# Antibody Fv variants against BolA

The target is the cell division protein BolA from Gammaproteobacteria.

Target sequence: MMHNTKRIDLIRQKLQNALNPTLLEIADESYLHKGHIGAKSGAGHFALTITASQLNNLSKVAAHQLIYSALADMIPTEIHALKIKIQS

Starting Fv, numbered sequentially along each chain: VH: EVQLVQSGAEVKKPGSSVKVSCKASGGSSSDLRISWVRQAPGQGLEWMGVILPNFGLTNYAQKFQGRVTITADESTSTAYMELSSLRSEDTAVYYCARLSSPDDEDKDGAYWGQGTLVTVSS VL: NFMLTQPHSVSESPGKTVTISCTRSSGSIDSGSVQWYQQRPGSAPTTVIYDDDERRSGVPDRFSGSIDSSSNSASLTISGLKTEDEADYYCQSKGDGIGIYVFGGGTKLTVL

The predicted pose of the binder on its target:
Amino acid sequence: MMHNTKRIDLIRQKLQNALNPTLLEIADESYLHKGHIGAKSGAGHFALTITASQLNNLSKVAAHQLIYSALADMIPTEIHALKIKIQS
Amino acid sequence: EVQLVQSGAEVKKPGSSVKVSCKASGGSSSDLRISWVRQAPGQGLEWMGVILPNFGLTNYAQKFQGRVTITADESTSTAYMELSSLRSEDTAVYYCARLSSPDDEDKDGAYWGQGTLVTVSS
Amino acid sequence: NFMLTQPHSVSESPGKTVTISCTRSSGSIDSGSVQWYQQRPGSAPTTVIYDDDERRSGVPDRFSGSIDSSSNSASLTISGLKTEDEADYYCQSKGDGIGIYVFGGGTKLTVL
Repeated sequence: MMHNTKRIDLIRQKLQNALNPTLLEIADESYLHKGHIGAKSGAGHFALTITASQLNNLSKVAAHQLIYSALADMIPTEIHALKIKIQS
Repeated sequence: EVQLVQSGAEVKKPGSSVKVSCKASGGSSSDLRISWVRQAPGQGLEWMGVILPNFGLTNYAQKFQGRVTITADESTSTAYMELSSLRSEDTAVYYCARLSSPDDEDKDGAYWGQGTLVTVSS
Repeated sequence: NFMLTQPHSVSESPGKTVTISCTRSSGSIDSGSVQWYQQRPGSAPTTVIYDDDERRSGVPDRFSGSIDSSSNSASLTISGLKTEDEADYYCQSKGDGIGIYVFGGGTKLTVL
């Protein structure tokens, strides 16, 4: 329980520090898929919507790599899957 | 709970290659994140590399870079480790492992395969 | 990446307490969680401590983990030693890079 809240806070902190985004939304996908409290977690599955100037004009692969690099300390122990939506 | 079952022991000649399999079953096998760790006789645990199919990534210890290849077949929930240009120093038990995470079903248990003895001898 | 240094061996009598250290050579021990594994001869390792100080289900409360930031180290403490605790013990921490792990050199615990 406490880990999910702390984990989202850590993801936000790391992405803010590395990319200084103008838009940053983070969701635990277990809540989105099930919509129920007490369901088994999505095994560290998160959804991310992000806008940051450093991601502009990058290929999708390069943008994902830059995001993964910012979160390297949390992969794969805290983040098992990360769905990324980059908004311009 | 996740179980990791490895292929059987192998005896190899120097200069050849070995490919060890690691089949995951139980739990959520779609999270096929597998590390490979070896242990030479009387020695400690030595991390070799990892595959993270959900990220499309592999990473190898520098010592094995160029000799090790880790792959995965998500349709069979199986990871593979291939080590080439074998030498006598590569004689070891090779383990696959899904190291612990707060999100694992028992959340406190790493899952280790039973180990595969690879003997490299003339 | 960094090294995790453990004493090669430790020993103590049944009923007593031992502490096994795990010292990180560079960077902070606080930058990643520390796990402790027990390995008996002929067997795969099993978790005793994860996330610095959390016991795996079924591990007796006489096993405890701790972090000392000032010495840049982690410790596994086993009180009330039993002969069944005789094993090799490894610390492990996340390394620099995605999915990279570093193991300590291991400590042979003998219960005399």

Every structure here is predicted, and every outcome comes from scoring the modelled interface rather than from measurement.

## 1. Heavy-chain R33Y / light-chain G97E

This double mutant scores below the starting design, which remains the baseline. In that design, heavy-chain Arg33 in CDR-H1 rests against BolA's Pro76 and His80, while light-chain Gly97 in CDR-L3 grazes BolA's Ala72. The mutant cannot be placed reliably on the target, so its contacts are unknown, and this comparison cannot separate the two changes.

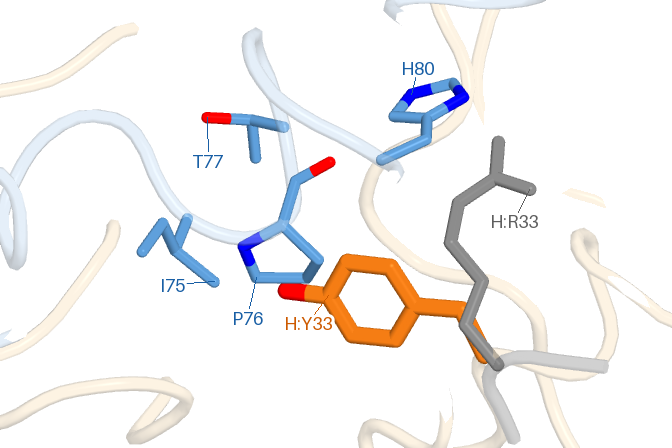
Heavy-chain R33Y overlaid on the baseline pose, with the old side chain gray, the new one orange, and BolA's Ile75, Pro76, Thr77 and His80 blue. Only one of the repeated predictions is pictured each time, with dashes for its possible hydrogen bonds; only those that persist from model to model count as bonds in the text.

## 2. Heavy-chain D103E

D103E is predicted to destabilize the complex. Asp103 in CDR-H3 forms a salt bridge with BolA's Arg7 and lies against its Ala43 and His80. Glutamate keeps the charge but adds a methylene group, which suggests that reach matters here, although no dependable pose confirms it.

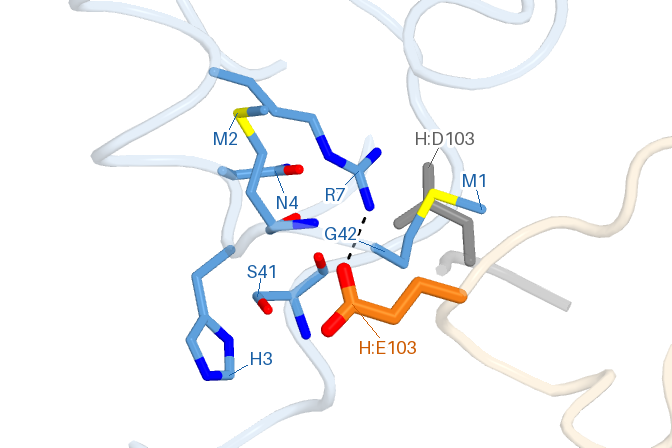
Heavy-chain D103E near BolA's Arg7, Ser41 and Gly42.

## 3. Heavy-chain R33S/F55G

R33S/F55G scores far below the baseline. Phe55 in CDR-H2 sits against a largely hydrophobic BolA patch made of Tyr68, Ile75, Ile79, His80 and Ala81. Glycine removes that ring, and serine shortens the side chain that reached BolA's Pro76 and His80. Lost packing is a plausible cause, but the mutant's placement is uncertain and neither change is isolated.

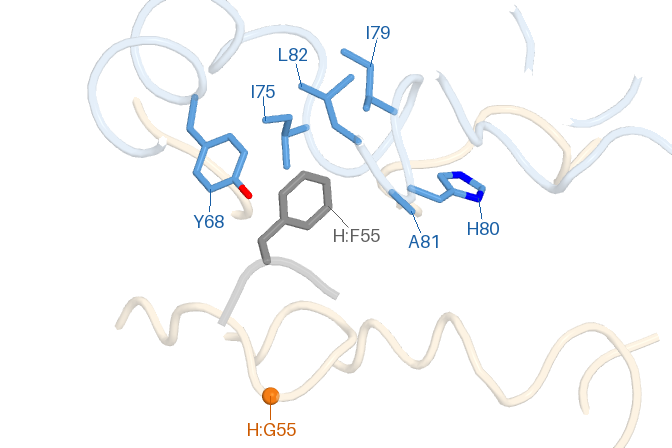
Heavy-chain F55G overlaid on the baseline pose, beside BolA's Tyr68, Ile75 and Ile79.

## 4. Light-chain D51N

D51N scores about level with the baseline and is not kept. Neither aspartate nor asparagine at this CDR-L2 position holds a steady contact with BolA, consistent with the charge mattering little in this design.

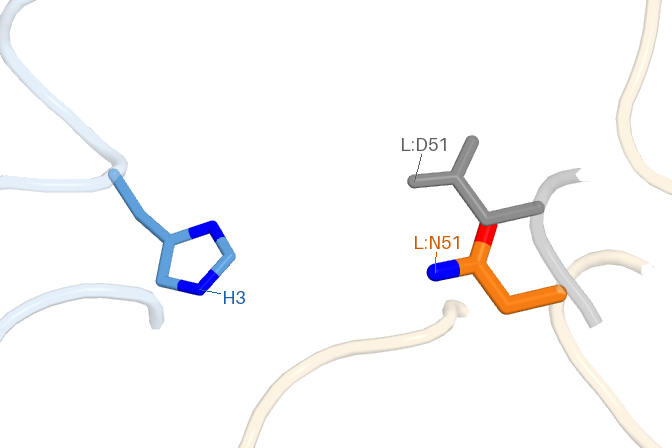
Light-chain D51N with BolA's His3.

## 5. Heavy-chain D104Y/E105Y

Together, these changes are predicted to destabilize the complex severely. In CDR-H3, Asp104 only brushes BolA's His80, and Glu105 its Lys40. Such light contacts do not explain the loss, and the mutant has no trustworthy pose. Two bulky rings in place of two acids may alter the loop's shape or its electrostatic fit.

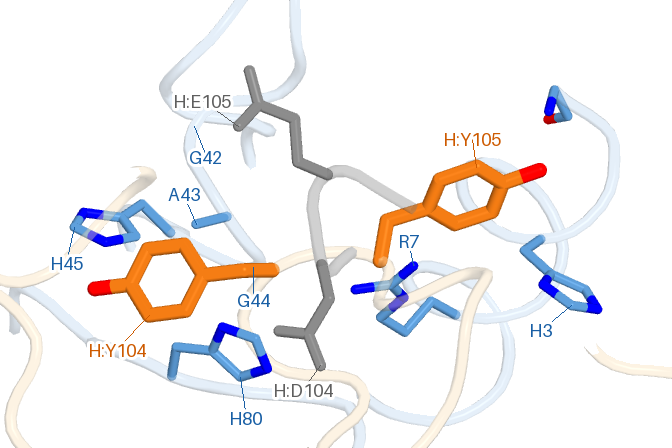
Heavy-chain D104Y/E105Y overlaid on the baseline pose, near BolA's Arg7, His45 and His80.

## 6. Light-chain G97E

On its own, G97E falls far below the baseline. Gly97 hardly meets BolA's Ala72, and the model cannot settle where the mutant sits. Glycine allows backbone angles that other residues resist, so CDR-L3 may need it for its shape. This change could account for the loss in mutant 1, though the contacts do not say why that pair fares less badly.

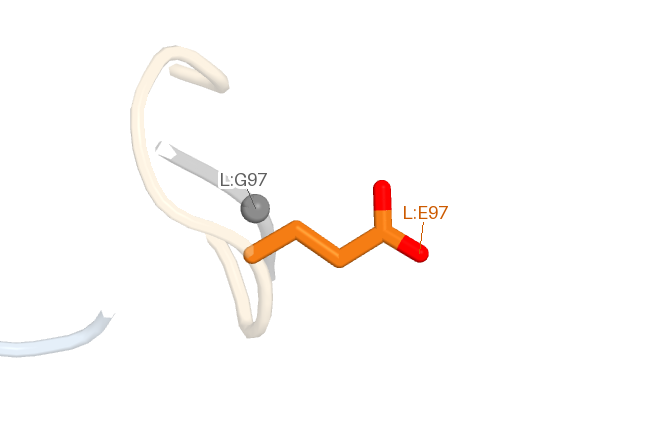
Light-chain G97E overlaid on the baseline pose, with no BolA residue close enough to draw.

## 7. Heavy-chain R33H

R33H is predicted to stabilize the complex and becomes the new baseline. Where arginine leaned on BolA's Pro76 and His80, histidine makes a hydrogen bond to the His80 backbone. The compact ring may put a polar atom at a better distance from that backbone.

CDR-H3 adjusts too. Heavy-chain Ser100 now packs against BolA's Pro76, while heavy-chain Ser101 loses its hydrogen bonds to BolA's His80 and Thr77 backbone, and heavy-chain Asp103 loses its salt bridge to BolA's Arg7. A design can therefore score higher while giving up attractive interactions.

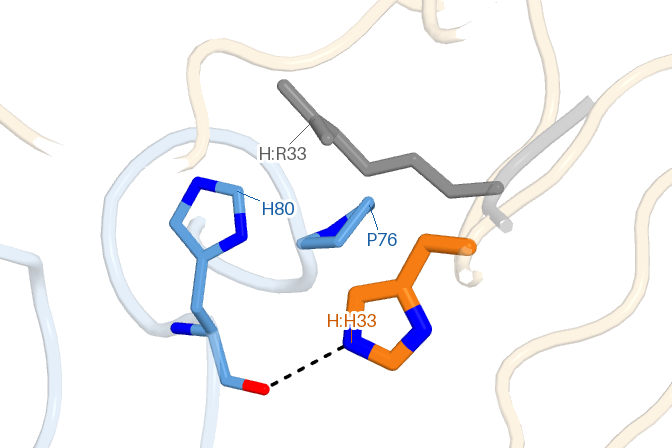
Heavy-chain R33H beside BolA's Pro76 and His80.

## 8. Light-chain K94F

K94F scores below the new baseline. Lys94 in CDR-L3 hydrogen-bonds to the backbone of BolA's Ala72 and Ile75 and lies along its Asp73. A phenyl ring cannot donate those bonds and instead meets BolA's Thr77. The pose shifts: heavy-chain Leu99 replaces Ser100 against BolA's Pro76, and light-chain Asp51 approaches BolA's like-charged Glu78. Both the lost bonds and the repulsion may contribute.

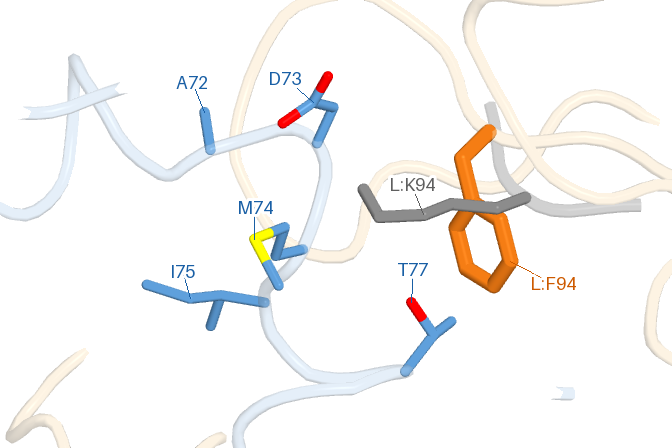
Light-chain K94F with BolA's Ala72, Asp73, Ile75 and Thr77.

## 9. Heavy-chain F55S/D103Y

A large destabilization is predicted for F55S/D103Y. Serine is small and polar, a poor stand-in for Phe55 on BolA's hydrophobic patch, while tyrosine adds bulk where Asp103 touched BolA's Ala43. Either could be responsible, and the modelled arrangement is too uncertain to reveal new contacts.

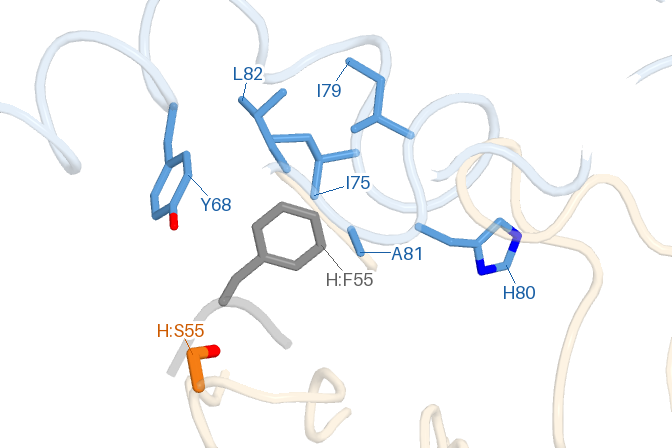
Heavy-chain F55S overlaid on the baseline pose, facing BolA's Tyr68, Ile75 and Ala81.

## 10. Heavy-chain L57F/S100Y

This pair comes in below the baseline. In CDR-H2, Phe57 loses the faint contact that leucine had with BolA's Tyr68. In CDR-H3, Tyr100 gives up serine's packing on BolA's Pro76 and only skims its Thr77.

The pose moves, perhaps to accommodate the larger rings. Heavy-chain Ser101 regains its earlier hydrogen bonds and heavy-chain Pro102 meets BolA's Thr77, but light-chain Lys94 loses its bond to BolA's Ile75 backbone.

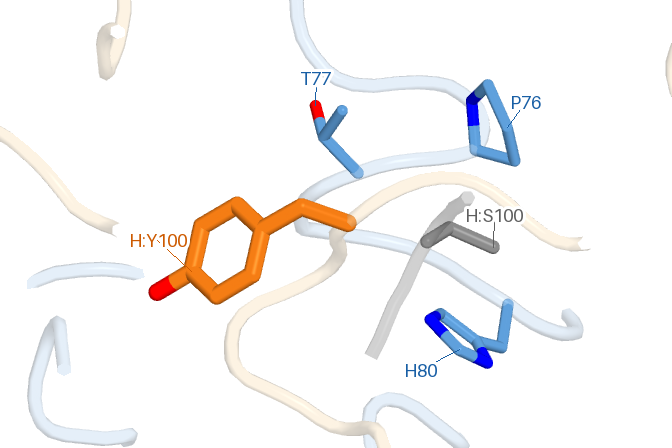
Heavy-chain S100Y near BolA's Pro76, Thr77 and His80.

## 11. Heavy-chain F55I/D104W

F55I/D104W is predicted to destabilize the complex greatly. Isoleucine is hydrophobic but lacks the flat face of Phe55, and tryptophan cannot keep the salt bridge that Asp104 makes with BolA's Arg7 in this baseline. No reliable pose emerges. Every mutant replacing Phe55 scores very poorly, but each carries a second change, so the ring's importance remains an inference.

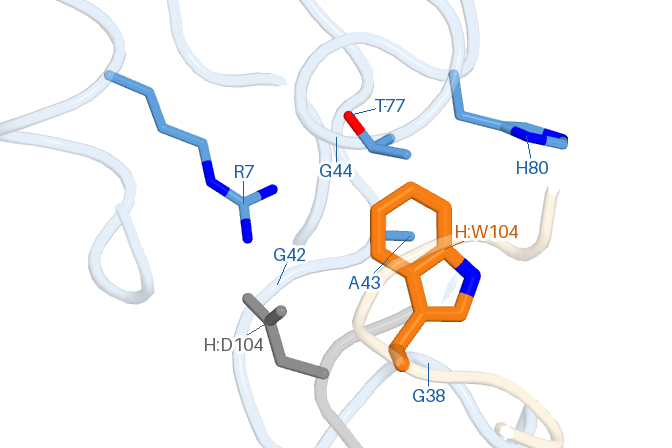
Heavy-chain D104W with BolA's Arg7, Gly42 and His80.

## 12. Heavy-chain S100G

S100G leaves predicted stability essentially unchanged, and the baseline stands. Serine's packing against BolA's Pro76 dwindles to a glancing contact with glycine. That packing appears to contribute little, so it probably does not explain the gain from R33H.

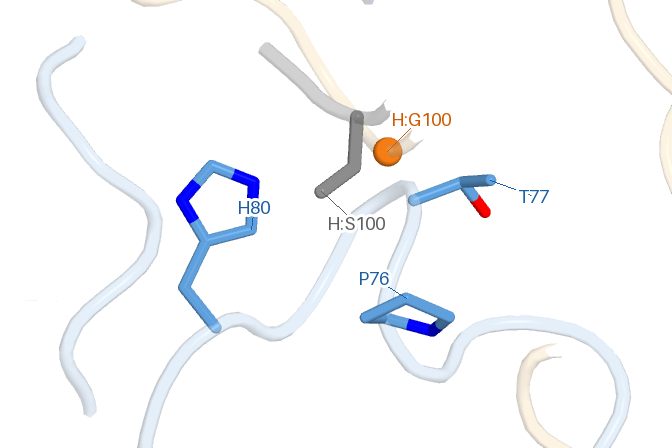
Heavy-chain S100G beside BolA's Pro76, Thr77 and His80.

## 13. Heavy-chain D31N/E105D

This mutant roughly ties with the baseline and is set aside. Asp31 in CDR-H1 lightly touches BolA's His45 and His80, and asparagine keeps only the latter. Glu105 just reaches BolA's Gly38, whereas aspartate packs against Gly38 and Lys40 and hydrogen-bonds to the Lys40 backbone. The added contacts bring no net predicted benefit.

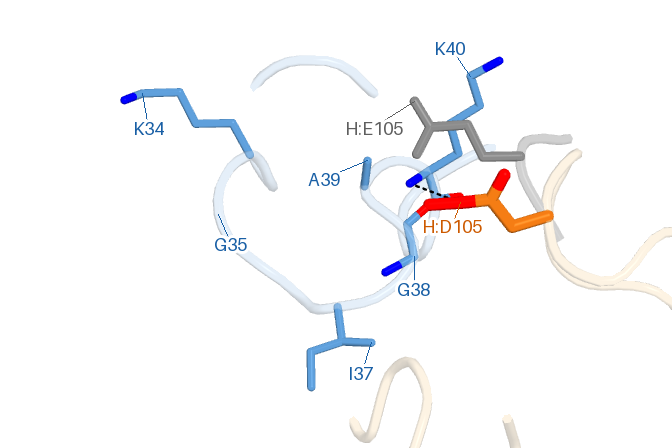
Heavy-chain E105D near BolA's Gly38, Ala39 and Lys40.

## 14. Heavy-chain D104E

D104E scores neither clearly above nor below the baseline, so Asp104 stays. The salt bridge to BolA's Arg7 gives way to a hydrogen bond with its His3, and heavy-chain Pro102 settles against BolA's His80. The salt bridge seems replaceable.

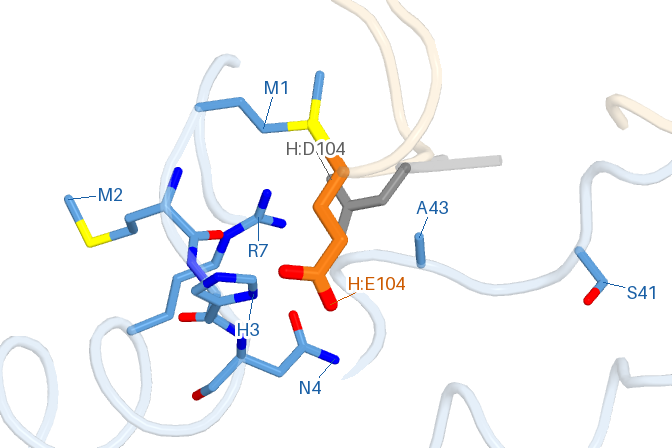
Heavy-chain D104E with BolA's His3 and Arg7.

## 15. Heavy-chain S28K/D104Y

S28K/D104Y is predicted to be about neutral and is not carried forward. Neither serine nor lysine at CDR-H1 position 28 engages BolA consistently. Tyr104 trades the salt bridge for packing on BolA's Met1, Met2 and His3. This tolerance points toward E105Y, or the paired tyrosines, as the trouble in mutant 5, although the baseline differs.

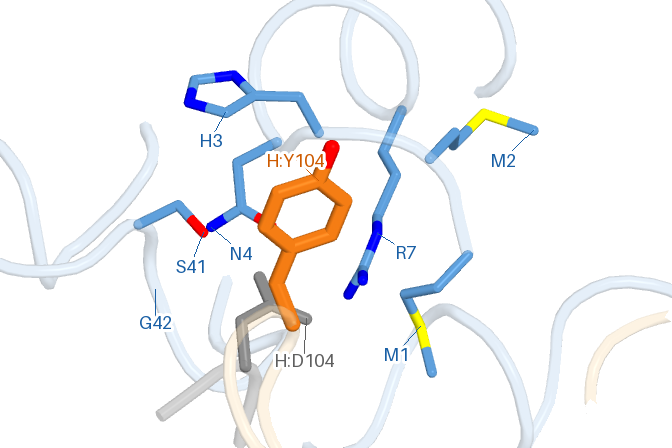
Heavy-chain D104Y beside BolA's Met1, Met2 and His3.

## 16. Light-chain G99Y

With G99Y, the design drops far below the baseline. Gly99 in CDR-L3 forms a backbone-to-backbone hydrogen bond with BolA's Ile75. Such a close approach probably leaves no room for a ring, though the mutant's position is too poorly defined to show a clash.

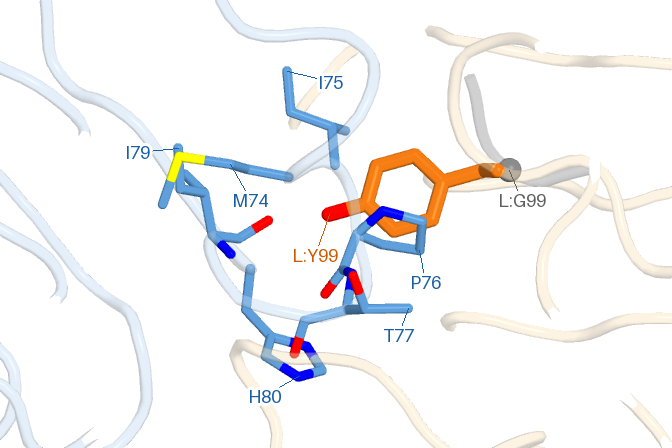
Light-chain G99Y overlaid on the baseline pose, near BolA's Ile75, Pro76 and Thr77.

## 17. Heavy-chain D104S / light-chain G32Q

This pair scores above the baseline, and both changes are kept. Heavy-chain Ser104 gives up the salt bridge to BolA's Arg7, packs against its Met1 and makes a backbone-to-backbone hydrogen bond with its Gly42. In CDR-L1, where glycine had no lasting contact, light-chain Gln32 reaches BolA's Asp73 backbone with a hydrogen bond.

Heavy-chain Pro102 also gains packing on BolA's His80, while light-chain Lys94 loses its bond to BolA's Ile75. A small serine may let CDR-H3 draw closer, and glutamine offers an amide with reach, but neither change can be credited alone.

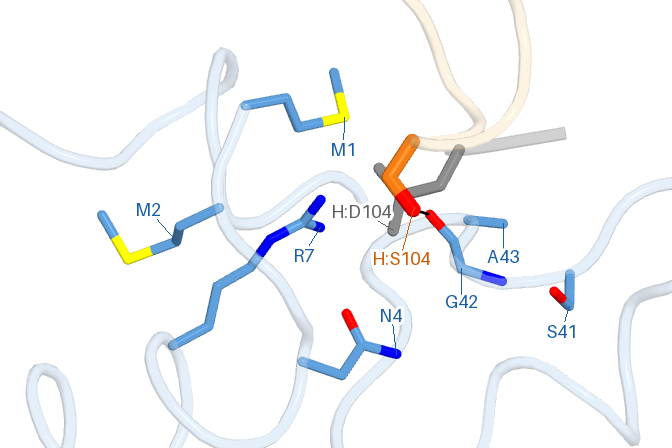
Heavy-chain D104S with BolA's Met1, Arg7 and Gly42.

## The best design and what the predictions favor

Mutant 17 is the best overall. It carries heavy-chain R33H/D104S and light-chain G32Q, scores far above the start, and has a confidently predicted interface.

Its sequence: VH: EVQLVQSGAEVKKPGSSVKVSCKASGGSSSDLHISWVRQAPGQGLEWMGVILPNFGLTNYAQKFQGRVTITADESTSTAYMELSSLRSEDTAVYYCARLSSPDSEDKDGAYWGQGTLVTVSS VL: NFMLTQPHSVSESPGKTVTISCTRSSGSIDSQSVQWYQQRPGSAPTTVIYDDDERRSGVPDRFSGSIDSSSNSASLTISGLKTEDEADYYCQSKGDGIGIYVFGGGTKLTVL

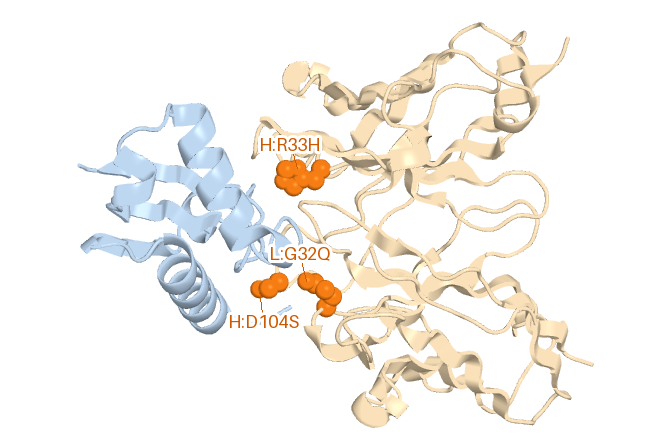
The whole complex, with BolA pale blue, the Fv pale orange, and heavy-chain R33H/D104S and light-chain G32Q as orange spheres.

The predictions favor a binder that covers BolA's surface from Tyr68 to Ala81 with hydrophobic packing and hydrogen bonds to exposed backbone. Much of the packing comes from the aromatic heavy-chain Phe55 and the aliphatic heavy-chain Leu52 and light-chain Ile98. Compact polar side chains, heavy-chain His33 and Asn54, reach BolA's His80 backbone. Longer donors, light-chain Lys94 and Gln32, reach its Ala72 and Asp73 backbone. Of the retained changes, only R33H shows its benefit in isolation.

The models also favor keeping glycine at light-chain 97 and 99 and aspartate at heavy-chain 103. Heavy-chain 104 is more permissive and needs no salt bridge. The changes to avoid are those that put bulk in place of these CDR-L3 glycines or swap light-chain Lys94 for a nonpolar ring. Paired changes also argue, less directly, against removing the heavy-chain Phe55 ring or adding aromatics together at heavy-chain 57 and 100, or 104 and 105.